The target is a DUF304 domain-containing protein from Bacteroidota, and the sequence used here may be just one domain of it.

Target sequence: MKIQYKKKRLKYYLYFGIAWMLLGVMTLLFNEQLRWNDYAYIVLGMLHIGTYIYESRNQYLSIEDGFICKNSLFKKRINLSAVTCIKSVSGNYVLKTAKREMKIDVGLIDELSLLELNKILSKLNLEPSKTIFF

The site is largely a helical surface rich in aromatic and aliphatic side chains, bordered by strands and loops that carry several lysines. The binder is a 93-residue minibinder that meets it mainly through helices 2 and 4.

Starting binder: DIIGKIIKKLIKILKEIFGGNPLLYVHLVMPLYRIYADINDDDDDVDEELLDLFEDIFEDFLDKYGDDLGDSFVYDYVKDVLDSVRRFRESHQ

Every structure and outcome described here is computed rather than measured. Each candidate is made from, and compared with, the best design so far, called the reference. Edits always refer to the binder.

## Candidate 1: positions 28 and 92

What does L28Y/H92Q do to the starting design?

Result: The predicted effect is strongly negative. In binder helix 2, Leu28 rests against the target's Ala40 and Leu44. Tyrosine keeps both, reaches Val43 and hydrogen-bonds to the Ala40 backbone, but binder Phe18 and Leu24 lose contacts nearby, suggesting that the ring crowds this patch. In helix 4, Gln92 only grazes the target's Lys103, where histidine packed.

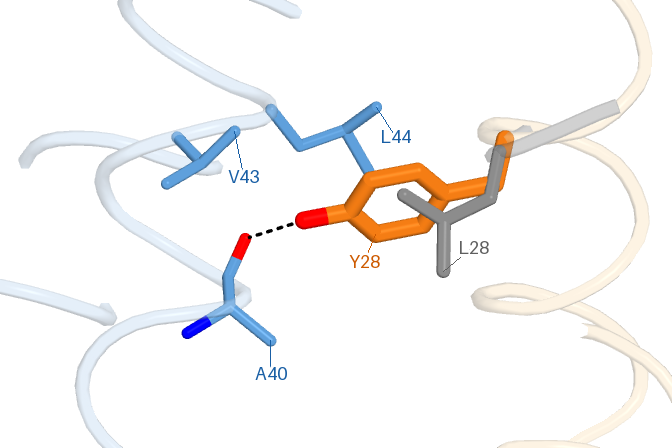
L28Y beside target Ala40, Val43 and Leu44, with the old side chain gray, the new one orange and target residues blue. Here and below, any dashes link polar atoms that lie close in one sampled model; some don't hold up in repeat predictions, and the text doesn't count them.

## Candidate 2: positions 24 and 73

How does L24F/F73Y fare?

Result: It scores far below the reference. Leu24, in binder helix 2, sits among the target's Trp20, Asn37, Ala40 and Tyr41; phenylalanine trades Asn37 for Leu44. On helix 4, Tyr73 keeps the target's Tyr12 and Phe16 but loses Lys11 and Tyr15. Both edits add bulk, and either could disturb the fit.

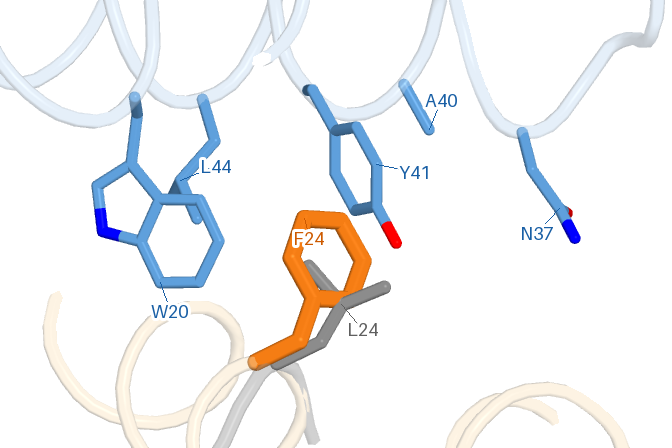
L24F with target Trp20, Asn37, Ala40, Tyr41 and Leu44.

## Candidate 3: positions 24 and 76

Does L24M/D76W change the picture?

Result: The pair is expected to hurt. Met24 also exchanges the target's Asn37 for Leu44. Trp76, on binder helix 4, spreads over the target's Lys8, Arg9 and Tyr12, while neighboring binder Tyr77 shifts from Tyr12 to Tyr13. The larger side chain may gain its contacts at a neighbor's expense.

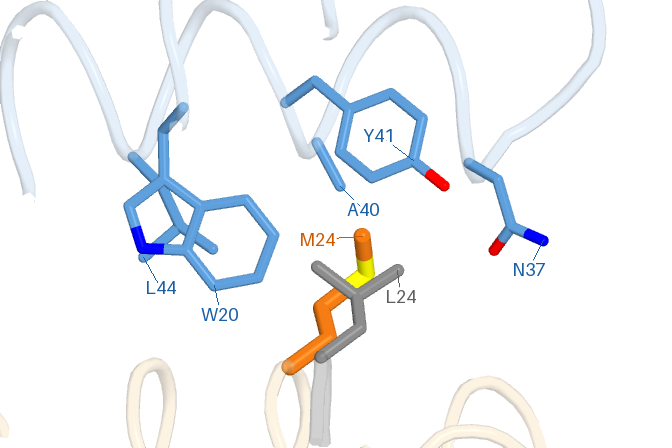
L24M with target Trp20, Asn37, Ala40, Tyr41 and Leu44.

## Candidate 4: positions 27 and 91

What happens with H27P/S91H?

Result: The calculation heavily disfavors it and finds no reliable binding arrangement. In the reference, binder His27 touches the target's Trp20 and Leu44, and binder Ser91 meets Asn92 and makes a backbone hydrogen bond to Lys103. Proline inside helix 2 is a plausible culprit, since it cannot donate a helical hydrogen bond.

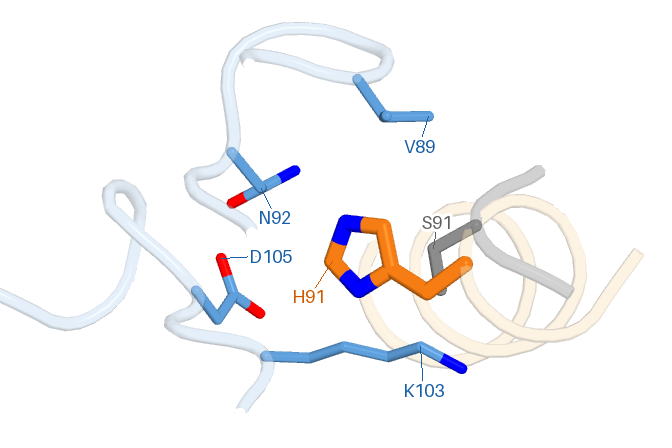
S91H with target Val89, Asn92, Lys103 and Asp105.

## Candidate 5: positions 28 and 87

Where does L28E/R87K rank?

Result: It falls far below the reference, and its placement on the target is uncertain. Glu28 would bring a charge to the target's nonpolar Ala40 and Leu44, which is probably costly. Lys87, on helix 4, stays positive but may not reproduce arginine's salt bridge to the target's Asp105.

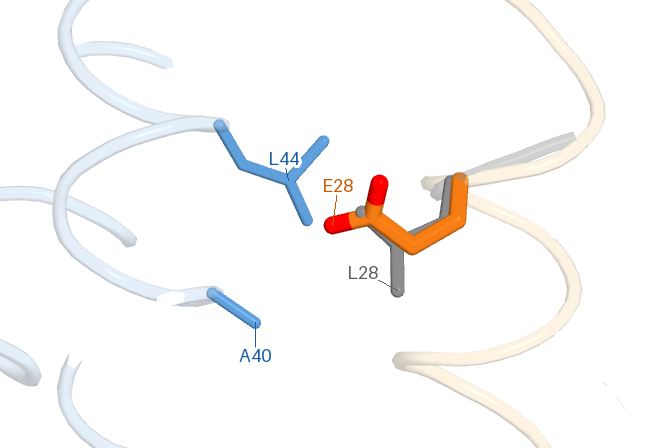
L28E, overlaid on the earlier design's pose, with target Ala40 and Leu44.

## Candidate 6: positions 27 and 92

What is the effect of H27W/H92W?

Result: It is predicted to be highly deleterious. Trp27 adds the target's Phe16 to the Trp20 and Leu44 that histidine touched, and Trp92 still lies against the target's Lys103. Binder Tyr77 loses its packing on the target's His48, but the contacts do not readily explain so large a drop.

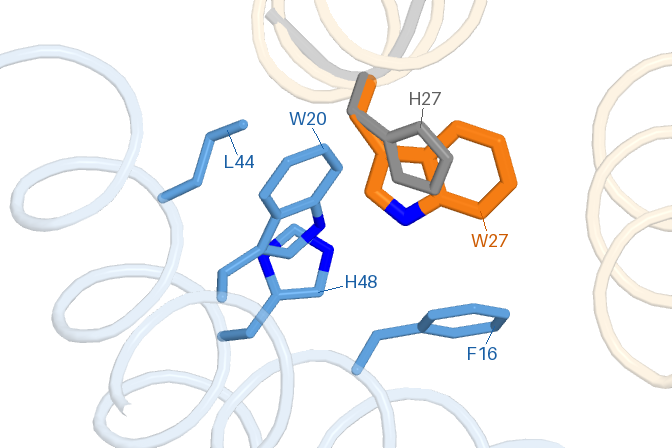
H27W with target Phe16, Trp20, Leu44 and His48.

## Candidate 7: positions 34 and 77

How does the calculation treat R34L/Y77M?

Result: The pair is strongly disfavored, with no dependable model of the complex. Leu34 removes a positive charge in helix 2 that lay near the target's Arg9, in principle a relief. Met77, however, gives up a ring that packs against the target's Tyr12, Phe16 and His48, along with a hydroxyl able to bond to His48. That may be the greater loss.

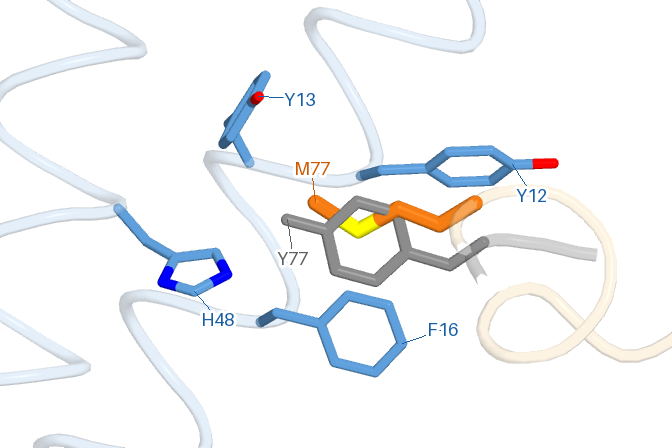
Y77M with target Tyr12, Tyr13, Phe16 and His48.

## Candidate 8: positions 27 and 73

What comes of H27F/F73M?

Result: It is predicted to be beneficial and becomes the reference. Phe27 lies against the target's Phe16, Trp20 and Leu44, a hydrophobic patch that plausibly suits it better than polar histidine. Met73 keeps the target's Tyr12 and Tyr15 while releasing Lys11 and Phe16. Elsewhere, binder Asp44 gains a salt bridge to the target's Lys103, and binder Asp76 a hydrogen bond to Tyr12.

Neither edit can take sole credit. Trp27 reaches the same target residues in candidate 6, so its size or its companion edit may explain the contrast.

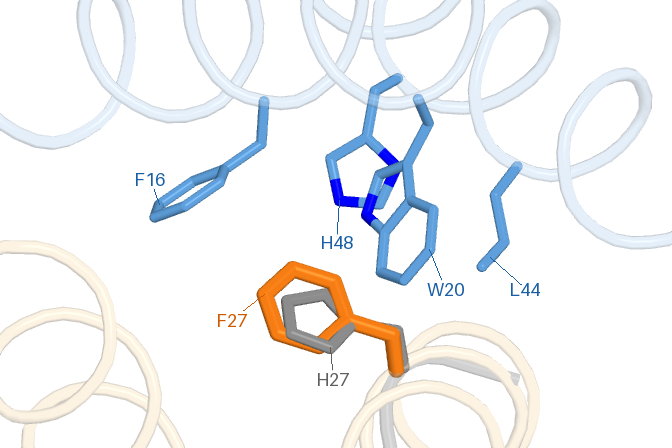
H27F with target Phe16, Trp20, Leu44 and His48.

## Candidate 9: positions 31 and 76

What does P31Y/D76L do to this reference?

Result: The change is predicted to be roughly neutral and is not kept. Pro31, in binder helix 2, touches only the target's Leu47. Tyrosine adds packing on His48 and hydrogen bonds to Thr51 and the nearby target backbone. Leu76 forfeits aspartate's salt bridge to the target's Lys8 and hydrogen bond to Tyr12. Gain and loss may cancel.

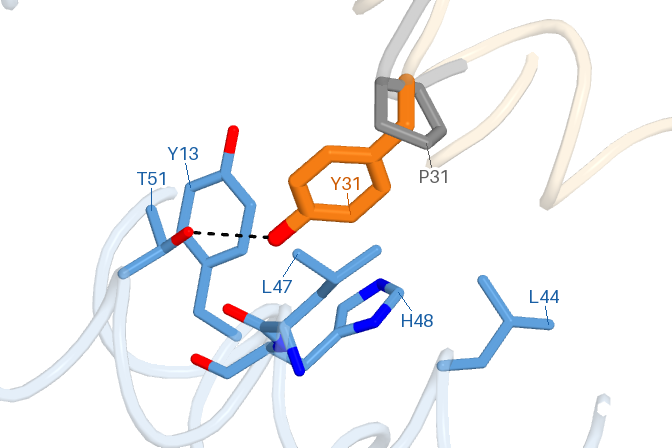
P31Y with target Tyr13, Leu44, Leu47, His48 and Thr51.

## Candidate 10: positions 23 and 77

How does L23K/Y77V compare?

Result: It is expected to hurt badly. In helix 2, Lys23 hardly reaches the target's Trp20, against which leucine packed. Val77 retains the target's Tyr12 and Phe16 but loses His48, including the hydrogen bond. Both edits appear to thin the cover over the target's aromatic surface.

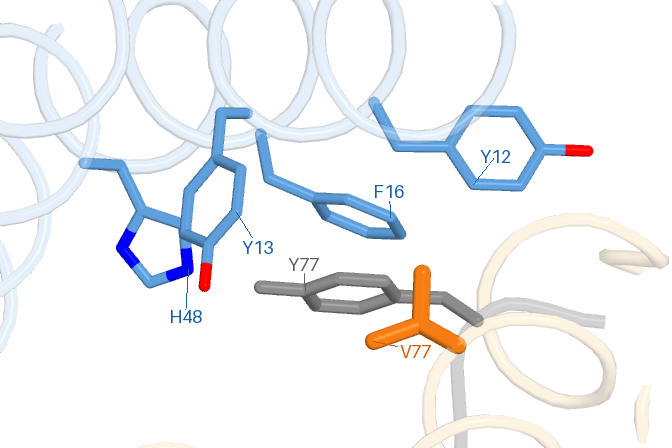
Y77V with target Tyr12, Tyr13, Phe16 and His48.

## Candidate 11: positions 28 and 39

What follows from L28H/I39V?

Result: The predicted effect is large and negative. His28 keeps the target's Ala40 and Leu44, and Val39 in helix 2 improves on a marginal contact with the target's Phe74, although binder Pro31 loses the target's Leu47. The contacts explain little, but histidine, like tyrosine and glutamate before it, may be too polar for position 28.

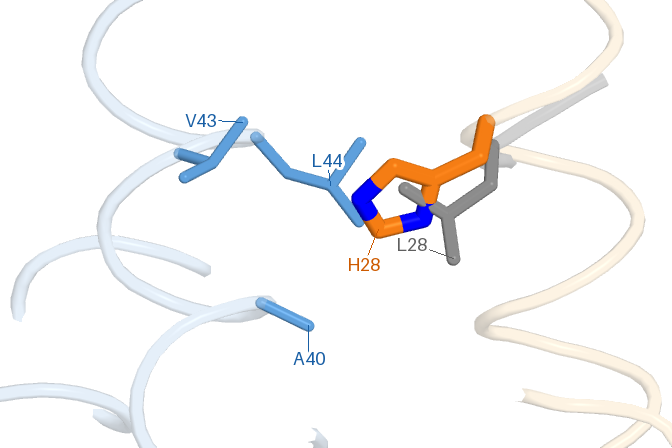
L28H with target Ala40, Val43 and Leu44.

## Candidate 12: positions 76 and 77

How does D76L/Y77R perform?

Result: It scores well below the reference, a large setback. Leu76 again drops aspartate's polar bonds. Arg77 keeps the target's Phe16 and hydrogen-bonds to Tyr13, but leaves Tyr12 and His48 and brings positive charge near Arg9. Because D76L is tolerated in candidate 9, Y77R is the likelier cause, though P31Y may have compensated there.

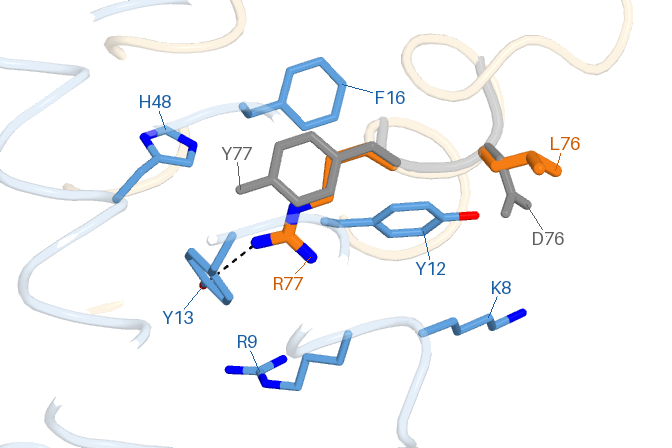
Y77R and D76L with target Lys8, Arg9, Tyr12, Tyr13, Phe16 and His48.

## Candidate 13: positions 73 and 80

Does M73N/D80E make a difference?

Result: It scores about level with the reference, which stays in place. Asn73 holds the target's Tyr12 but not Tyr15. Glu80, on helix 4, loses aspartate's salt bridge to the target's Lys8 and only brushes that residue. These particular contacts seem to matter little.

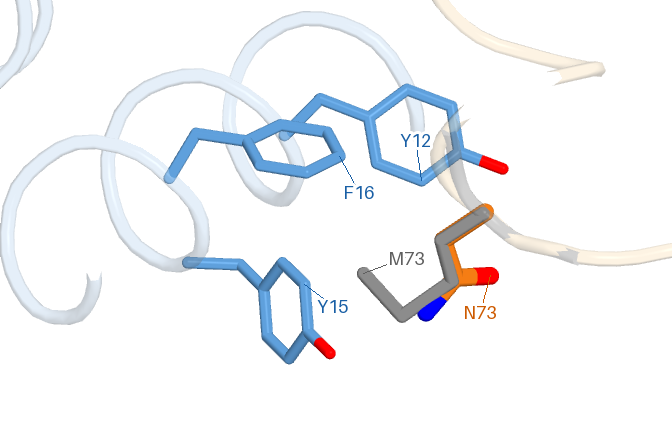
M73N with target Tyr12, Tyr15 and Phe16.

## Candidate 14: positions 24 and 76

What is the outcome of L24F/D76N?

Result: The calculation disfavors it by a wide margin. Phe24 keeps all of leucine's partners this time, yet binder Phe18 loses the target's Asn37 and binder Leu28 loses Ala40, possibly through crowding. Uncharged Asn76 gives up the salt bridge to the target's Lys8 and scarcely meets Tyr12.

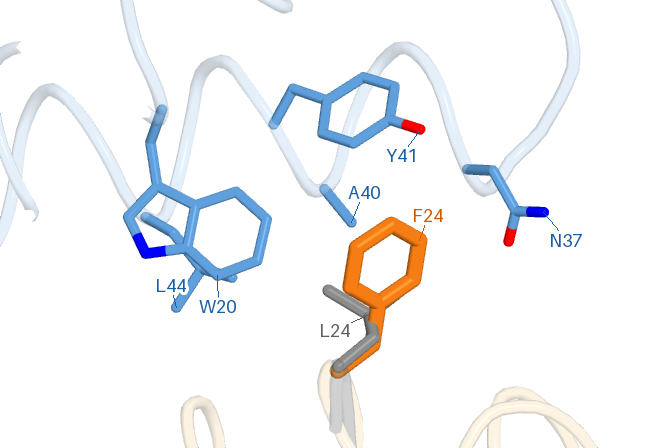
L24F with target Trp20, Asn37, Ala40, Tyr41 and Leu44.

## Candidate 15: positions 31 and 91

What does P31M/S91L do?

Result: The pair is expected to help and is carried forward as the reference. Met31 reaches the target's His48 as well as Leu47, and replacing proline may steady helix 2. Leu91 extends serine's contact with the target's Asn92 to Lys103 and Asp105, plausibly covering the nonpolar parts of those side chains. Binder Leu28 loses the target's Ala40, evidently a tolerable cost. The two edits' contributions cannot be separated.

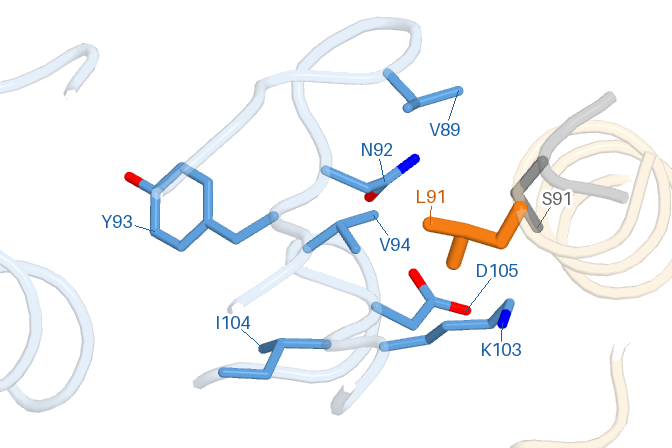
S91L with target Val89, Asn92, Tyr93, Val94, Lys103, Ile104 and Asp105.

## Candidate 16: positions 24 and 76

Where does L24H/D76T land?

Result: It is predicted to be strongly deleterious. His24 loses the target's Asn37 and sets a polar ring among Trp20, Ala40 and Tyr41. Thr76 has a backbone hydrogen bond with the target's Tyr12 but no salt bridge to Lys8. As with phenylalanine and methionine at position 24, leucine's shape may simply fit better.

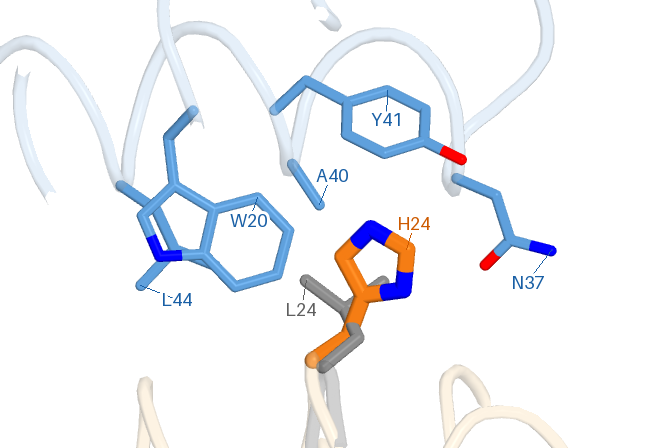
L24H with target Trp20, Asn37, Ala40, Tyr41 and Leu44.

## The best design and what the target wants

Candidate 15 is the best overall. It carries H27F/P31M/F73M/S91L, scores above the start and has a confidently predicted interface.

Final binder: DIIGKIIKKLIKILKEIFGGNPLLYVFLVMMLYRIYADINDDDDDVDEELLDLFEDIFEDFLDKYGDDLGDSMVYDYVKDVLDSVRRFRELHQ

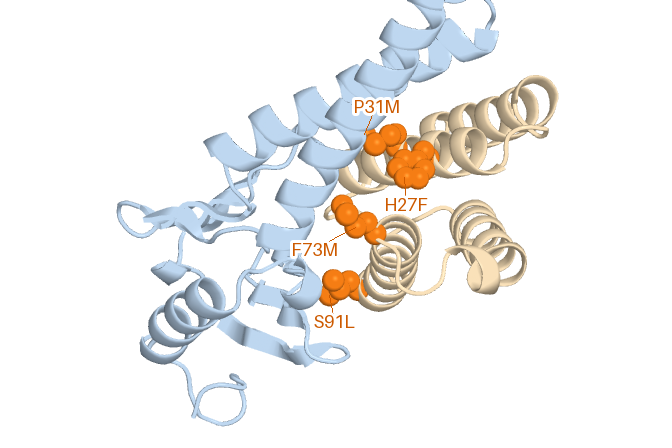
The final complex, with the target pale blue, the binder pale orange and side chains that differ from the start as orange spheres.

The predictions favor a hydrophobic face on binder helix 2: leucines at 23, 24 and 28 and phenylalanine at 27, covering the target's Phe16, Trp20, Ala40, Tyr41 and Leu44, followed by methionine at 31 against Leu47 and His48. On helix 4 they favor Tyr77, whose ring and hydroxyl suit the target's Tyr12, Phe16 and His48, and leucine at 91 against the target's Asn92, Lys103 and Asp105. Position 73 carries methionine but appears less demanding.

Around this core, the modelled interface pairs opposite charges. Binder Asp76 and Asp80 meet the target's Lys8, binder Asp41 and Asp42 meet Lys70, binder Asp44 meets Lys103, and binder Arg87 meets Asp105. The bridges to Lys8 each seem expendable in some settings.

The calculations argue against replacing binder Leu24, Leu28 or Tyr77, since every candidate that does so scores lower. They also caution against proline at 27, added charge on the hydrophobic face and large rings chosen just to add contacts. Because edits always come in pairs, these preferences remain inferences, firmest where several substitutions agree.